# Binder design against a Marinimicrobium LEA type 2 family protein

Target sequence: MIQRLRAFALIVLALTTLAGCQSWYNLKEPSVQVTGLRLLPSQGFQQRIAVDLNILNPNDRDLSLRGISYSIDINNIKLLEGASRQVPVLKAYEQTAVTLEVTAGLVEAVRIAEQVMRNGLGQGVDYRLEARLDFTRFLPDMTVIEEGRVPLTR

Starting binder: DEEKIRRVLERFKEFLEERGKDEAAREIEELIESGEVKTVKDALRKALEISEKAGLEREGLEFLFEMVAQ

This is the structural model for those sequences.
């Protein structure tokens, strides 16, 4: 009887670990939407830009991130890459607001401004965000690419 | 692009005048009158360089983005 109880306990433990692995295979990619690009006060000789995101978690479980690594192109001009470790838990089935920061130096600033003036003020800017989501709990990283057009605001 | 170049340089001239940088503003005016600047990109670059020489590099960069932001 004790041997059968130990075997049952080992089978139950194995089944619970397999269920955890199965959740890995079923992880759906979060949806990332850029909702705005906002000017922040300069720091040193670089212009800071806030990248406002909504991240939709389409999964039935909360997702915790160790961080997000990201790069953004504005009007096809690549800005400096960034990383953030202060990302809220992405709650199941919810959108979570996240703000990232990037910087533009003089070269990028001139190129972006020239293109905005060529296209016309008030037309917004094109963006391409590439974000690598670094999950906790032994989950694989995911890379999300989001493109669109938004205003560059104060 | 000639009209855009003039507009950019005039805005930077005003920016510099508002901050008491009359010598730098005259440098901008000379660029306008000479017609030596041929692209919007070069106009922006020269205006930022003149602003830097006047001690306003950070403020010039912020002004540039403020011109194009909404």
């Amino acid at each position: 009887m004790i041997q059968r109880l130990r075997a049952f306990a080992l089978i139950v433990l194995a089944l619970t670990t397999l269920a955890g692995c199965q959740s890995w295979y079923n992880l759906k990619e979060p949806s990332v939407q850029v909702t705005g690009l906002r000017l922040l006060p300069s720091q040193g000789f670089q212009q800071r830009i806030a990248v406002d995101l909504n991240i939709l978690n389409p999964n039935d479980r909360d997702l915790s991130l160790r961080g997000i690594s990201y790069s953004i192109d504005i009007n096809n001009i690549k800005l400096l890459e960034g990383a953030s470790r202060q990302v809220p838990v992405l709650k199941a089935y919810e959108q979570t607001a996240v703000t990232l920061e990037v910087t533009a130096g003089l070269v990028e600033a001139v190129r972006i401004a020239e293109q905005v003036m060529r296209n016309g003020l008030g037309q917004g800017v094109d963006y391409r965000l590439e974000a690598r989501l670094d999950f906790t709990r032994f989950l694989p990283d995911m890379t999300v690419i989001e493109e669109g057009r938004v205003p560059l605001t104060r | 692009d000639e009209e855009k170049i003039r507009r950019v340089l005039e805005r930077f001239k005003e920016f510099l005048e508002e901050r008491g940088k009359d010598e730098a503003a005259r440098e901008i005016e000379e660029l306008i009158e000479s017609g030596e600047v041929k692209t919007v990109k070069d106009a922006l670059r020269k205006a930022l360089e003149i602003s830097e020489k006047a001690g306003l590099e950070r403020e010039g960069l912020e002004f540039l983005f403020e011109m194009v932001a909404q």

All structures here were predicted, and every binding outcome was computed from them rather than measured.

## The binder's third and fourth helices

The starting binder served as the template for the swap A69->E, in helix 4, where alanine rested on target L152. The predicted verdict was strongly destabilizing for binding. No reliable pose emerged, probably because a charged group suited this hydrophobic neighbor poorly.

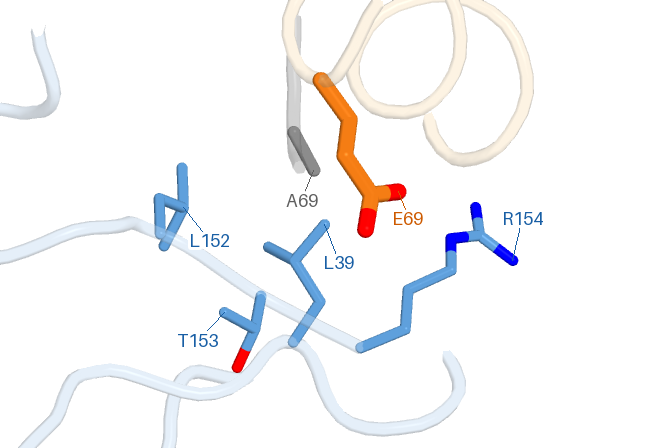
A69->E near target L39, L152 and R154, with the old side chain gray, the new one orange and target residues blue. Dashes in these pictures mark polar contacts in a single prediction; the discussion ignores those that don't recur across predictions.

The next design carried E62->P, replacing a helix 4 glutamate hydrogen-bonded to target S42 and its backbone. The complex was predicted to form less readily, and its arrangement was uncertain. Proline cannot make those side-chain bonds and may also have distorted the helix.

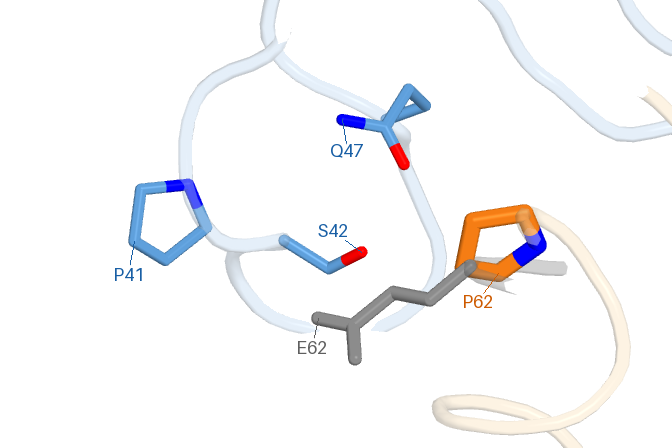
E62->P overlaid on the template's pose, beside target P41, S42 and Q47.

Binder L44, in helix 3, lay against V110, A113 and E114 of the target helix. Once L44->E was made, the modelled interaction was severely undermined. The binder found no dependable placement, likely because the swap put a charge on a nonpolar patch, close to another glutamate.

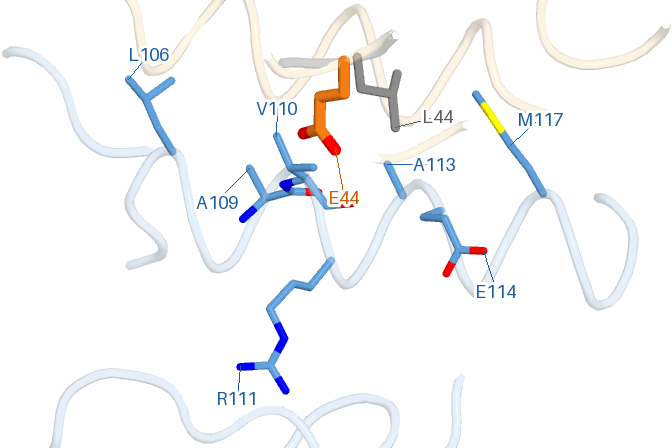
L44->E overlaid on the template's pose, near target V110, A113 and E114.

V68->F enlarged a helix 4 residue that sat on target A113, V116 and M117. This design underperformed the template in the prediction. Its pose was unresolved, and the ring may have been too bulky for the space valine filled.

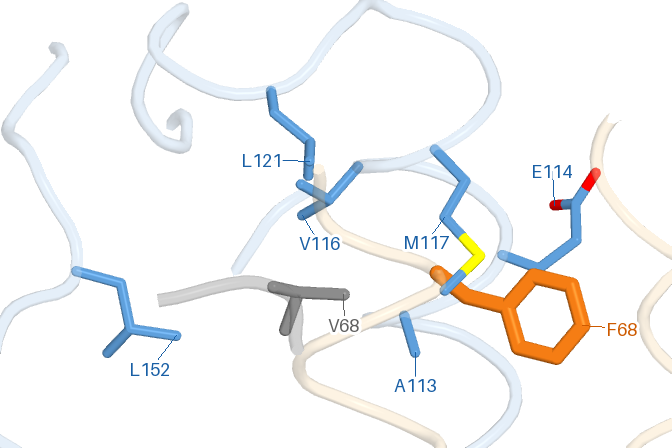
V68->F overlaid on the template's pose, near target A113, V116 and M117.

F65->I replaced a helix 4 ring that reached target L39, Q47, A104, A109 and L152. The swap was computed to be highly destabilizing for binding, leaving no trustworthy pose. The shorter isoleucine presumably could not span the same pocket, and the starting binder remained the template.

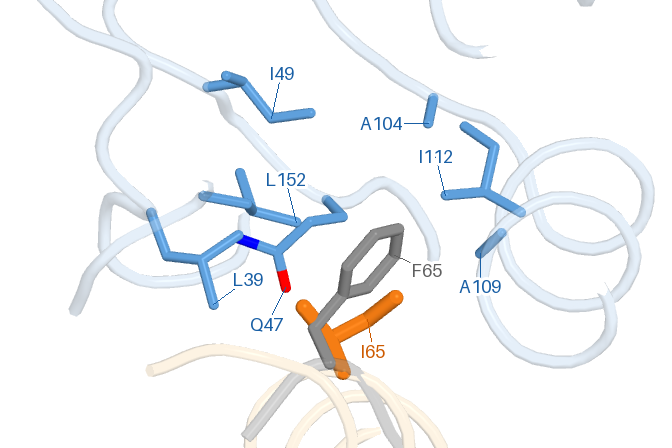
F65->I among target L39, Q47, A109 and L152.

## Around target F45 and Q47

Binder L61, in helix 4, touched target Q46 and Q47. Upon L61->M, the complex was predicted to form more readily, and this design became the template. Methionine kept target Q47 and reached F45, L106 and A109, while binder L48 and E52 also met F45. Its flexible chain probably tied the target's loop and helix into one hydrophobic cluster, although binder E62 lost some of its hold on target S42.

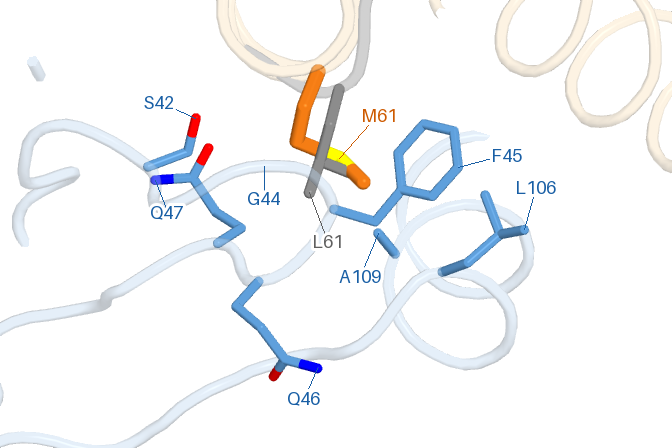
L61->M near target F45, Q47, L106 and A109.

E52->W and R58->H came together, the first at a helix 3 contact with target F45, the second at a helix 4 residue that touched target S42 and bonded to it through the backbone. With both made, the predicted interaction was greatly weakened. The new residues kept those contacts, but binder L48 left target F45, and binder E57 lost its contacts with target G44 and the F45 backbone. The loop may have been seated less well, though neither swap could be blamed alone.

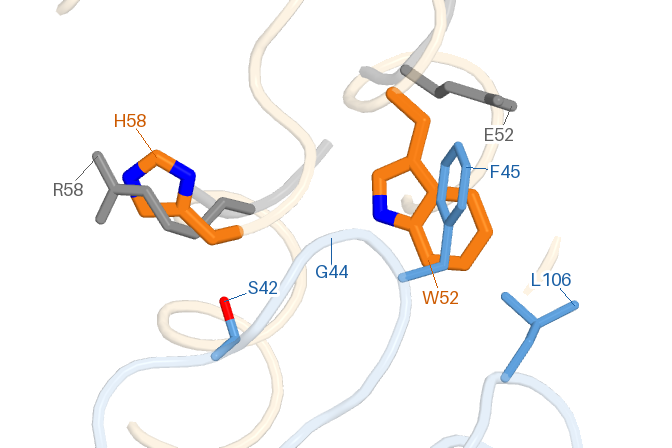
E52->W and R58->H beside target S42, G44 and F45.

L48->W altered a helix 3 leucine lying against target F45 and L106. In the modelling it fell far short of the template, with no convincing pose. Tryptophan likely crowded a cluster that leucine already fitted.

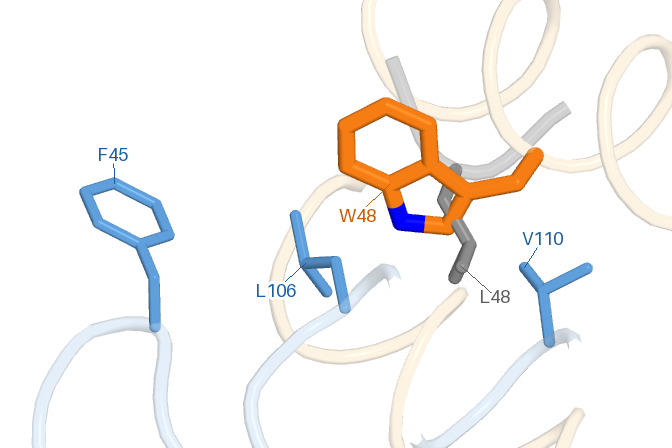
L48->W near target F45, L106 and V110.

M61->A shortened the side chain that joined target F45, Q47, L106 and A109. The computed effect on binding was sharply destabilizing, and the pose became uncertain. Together with the leucine and methionine results, this suggested that the site needed a long hydrophobic chain.

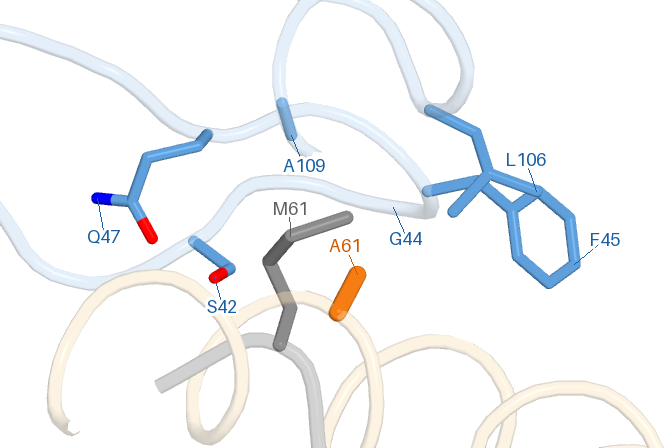
M61->A near target F45, Q47, L106 and A109.

F65->I was then tried on the M61 template, where the ring touched target L39, Q47, A109 and L152. The complex was predicted to form about as readily, and the template kept F65. Isoleucine held target L39 and A109 and added V110, while binder V40 and L44 shifted toward target M117. Since only position 61 differed from the earlier attempt, methionine probably anchored the interface enough to tolerate losing the ring.

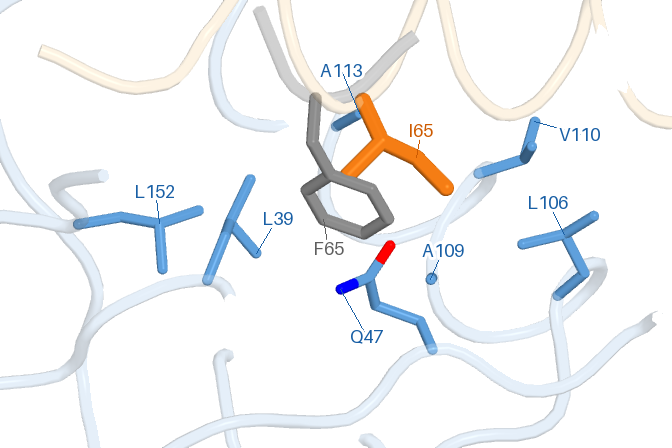
F65->I near target L39, A109, V110 and L152.

## Along the target helix

One design combined V8->I, at a helix 1 residue grazing target M117, with L64->Y, at a helix 4 residue resting on target A109 and A113. Once both were made, the computed interaction was heavily undermined, and no firm pose remained. Tyrosine may have been too large against the target helix, but its effect was not separated from that of V8->I.

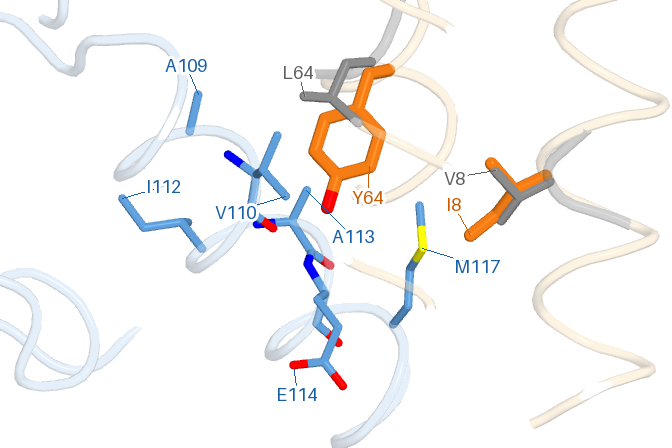
V8->I and L64->Y overlaid on the template's pose, near target A109, A113 and M117.

K41->E and R45->M were paired in helix 3, where lysine lay on target V110 and E114 and arginine only brushed L106 and V110. The pair outperformed the template in the prediction and was carried forward. Binder M45 settled onto target L106 and V110, while E41 kept the lysine's contacts despite bringing a like charge near target E114. Better nonpolar coverage was a plausible reason, though neither swap was tested alone.

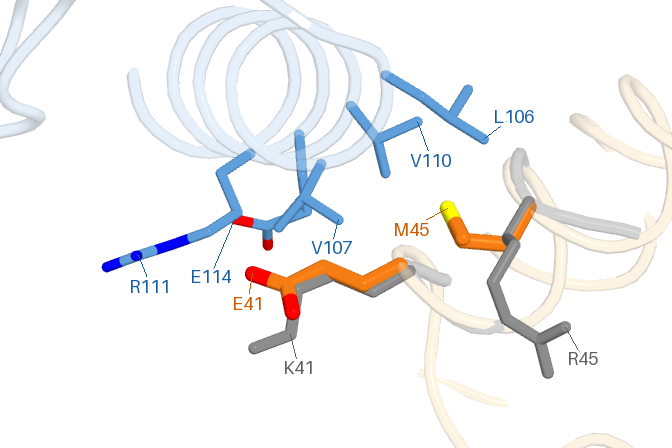
K41->E and R45->M near target L106, V110 and E114.

L64->V trimmed a leucine that now contacted target V110 and A113. It was predicted to be strongly destabilizing for binding. Valine lost V110 and scarcely reached A113, and binder E57 lost its hydrogen bond to the target F45 backbone. The smaller side chain likely left a gap in the middle of the interface.

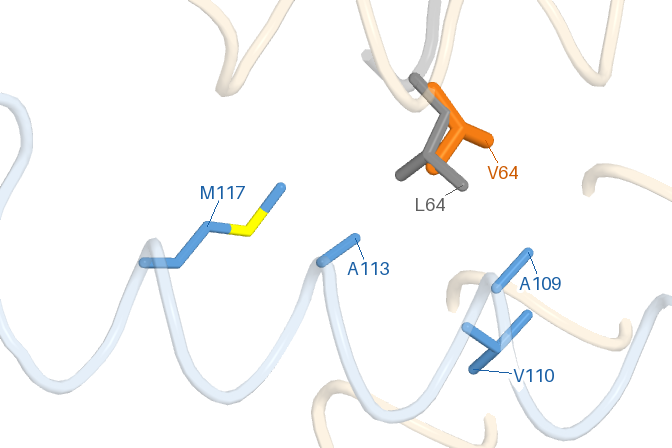
L64->V near target A109, V110 and A113.

## The target's S42 loop and C-terminal tail

Binder R58 by now made only glancing contact with target S42 and G44. Upon R58->S, the modelled complex formed more readily, making this the new template. Serine made a backbone hydrogen bond to target S42 and another bond to the G44 backbone, and binder E62 regained its bond to the S42 backbone. A small polar residue seemed to fit this loop more closely than arginine.

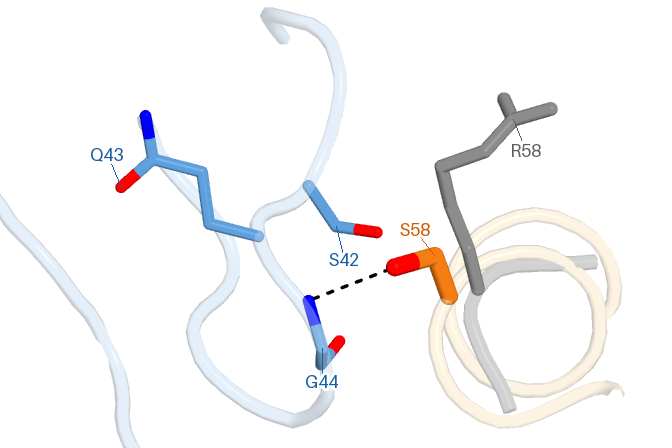
R58->S beside target S42, Q43 and G44.

A69->L extended an alanine that touched target R154 in this template. With the swap made, the predicted interaction was strengthened, and the design became the template. Leucine reached target L39, L121, L152 and R154, although binder E66 lost its salt bridge to R154 and binder F65 traded target L152 for A113. Filling a hydrophobic pocket apparently outweighed the losses, consistent with the earlier result for glutamate here.

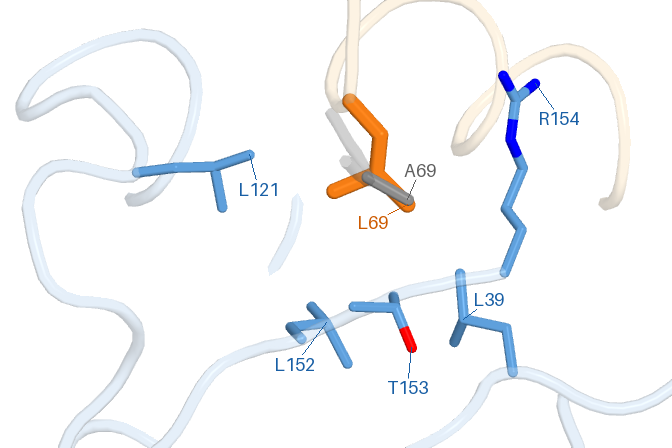
A69->L among target L39, L121, L152 and R154.

E66->A removed a helix 4 glutamate that now only skimmed target R154. The design roughly matched the template in the prediction and was not kept. Alanine made similarly faint contact, so with the salt bridge already gone there was probably little to lose.

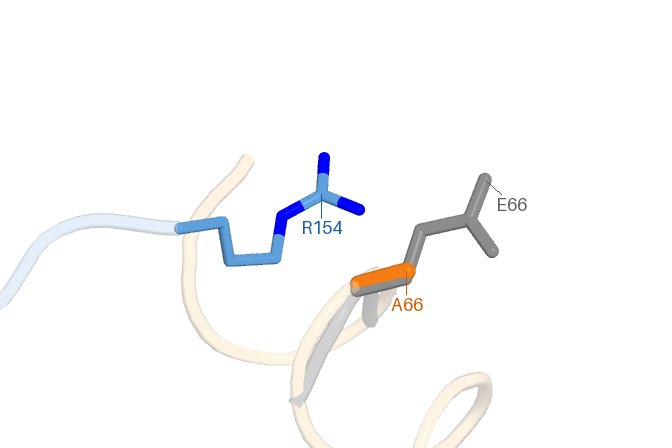
E66->A beside target R154.

E62->L replaced the glutamate hydrogen-bonded to the target S42 backbone. The computed verdict was destabilizing for binding. Leucine merely grazed target R154, binder S58 lost its bond to S42, and binder M61 lost S42 and L106, although binder E66 recovered its salt bridge. As with proline, removing the polar side chain may have loosened the grip on the loop.

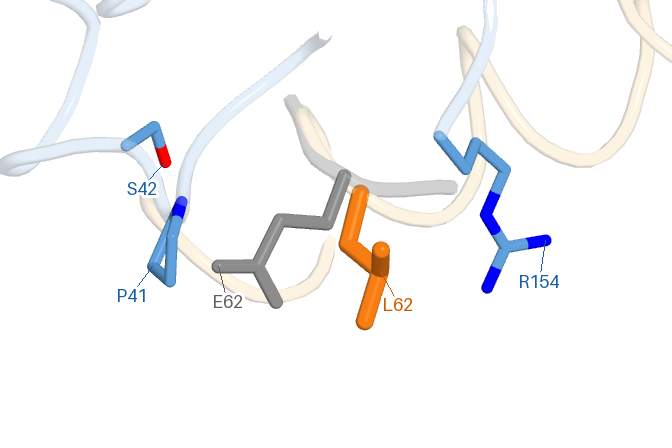
E62->L near target P41, S42 and R154.

## What the target favors

The best design carried K41->E, R45->M, R58->S, L61->M and A69->L. It was predicted to bind far better than the start, with a confidently modelled interface.

Final binder: DEEKIRRVLERFKEFLEERGKDEAAREIEELIESGEVKTVEDALMKALEISEKAGLESEGMEFLFEMVLQ

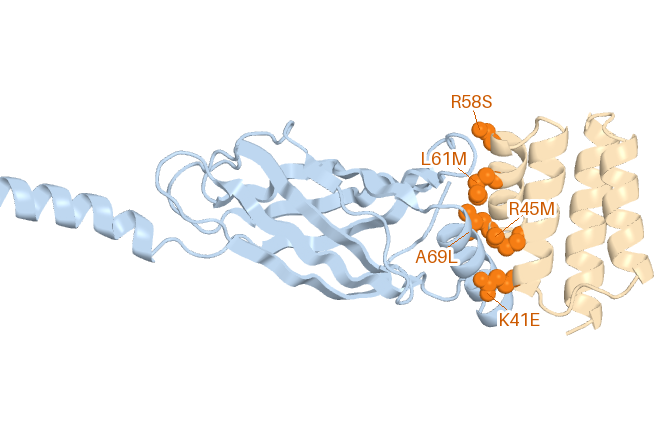
The final complex, with the target pale blue, the binder pale orange and side chains that differ from the start as orange spheres.

The predictions favored a closely fitted hydrophobic face on binder helices 3 and 4. Binder L44, L48, L64 and V68 covered the target helix from L106 to M117. Methionine at 61 bridged target F45 and that helix, and leucine at 69 filled the pocket formed by target L39, L121 and L152. Phenylalanine at 65 lay between them, with isoleucine tolerated only alongside M61. Binder M45 extended this face, though it was favored only as a pair with E41.

At the target's S42 to F45 loop, the predictions favored hydrogen bonds to the backbone, made by binder E57, a small serine at 58 and glutamate at 62. The salt bridge to target R154 appeared dispensable.

The models argued against glutamate at binder positions 44 and 69, aromatic bulk at 48 and 68, shortened side chains at 61 and 64, and proline or leucine at 62. The pairs E52->W with R58->H and V8->I with L64->Y were also disfavored, with their individual effects unknown.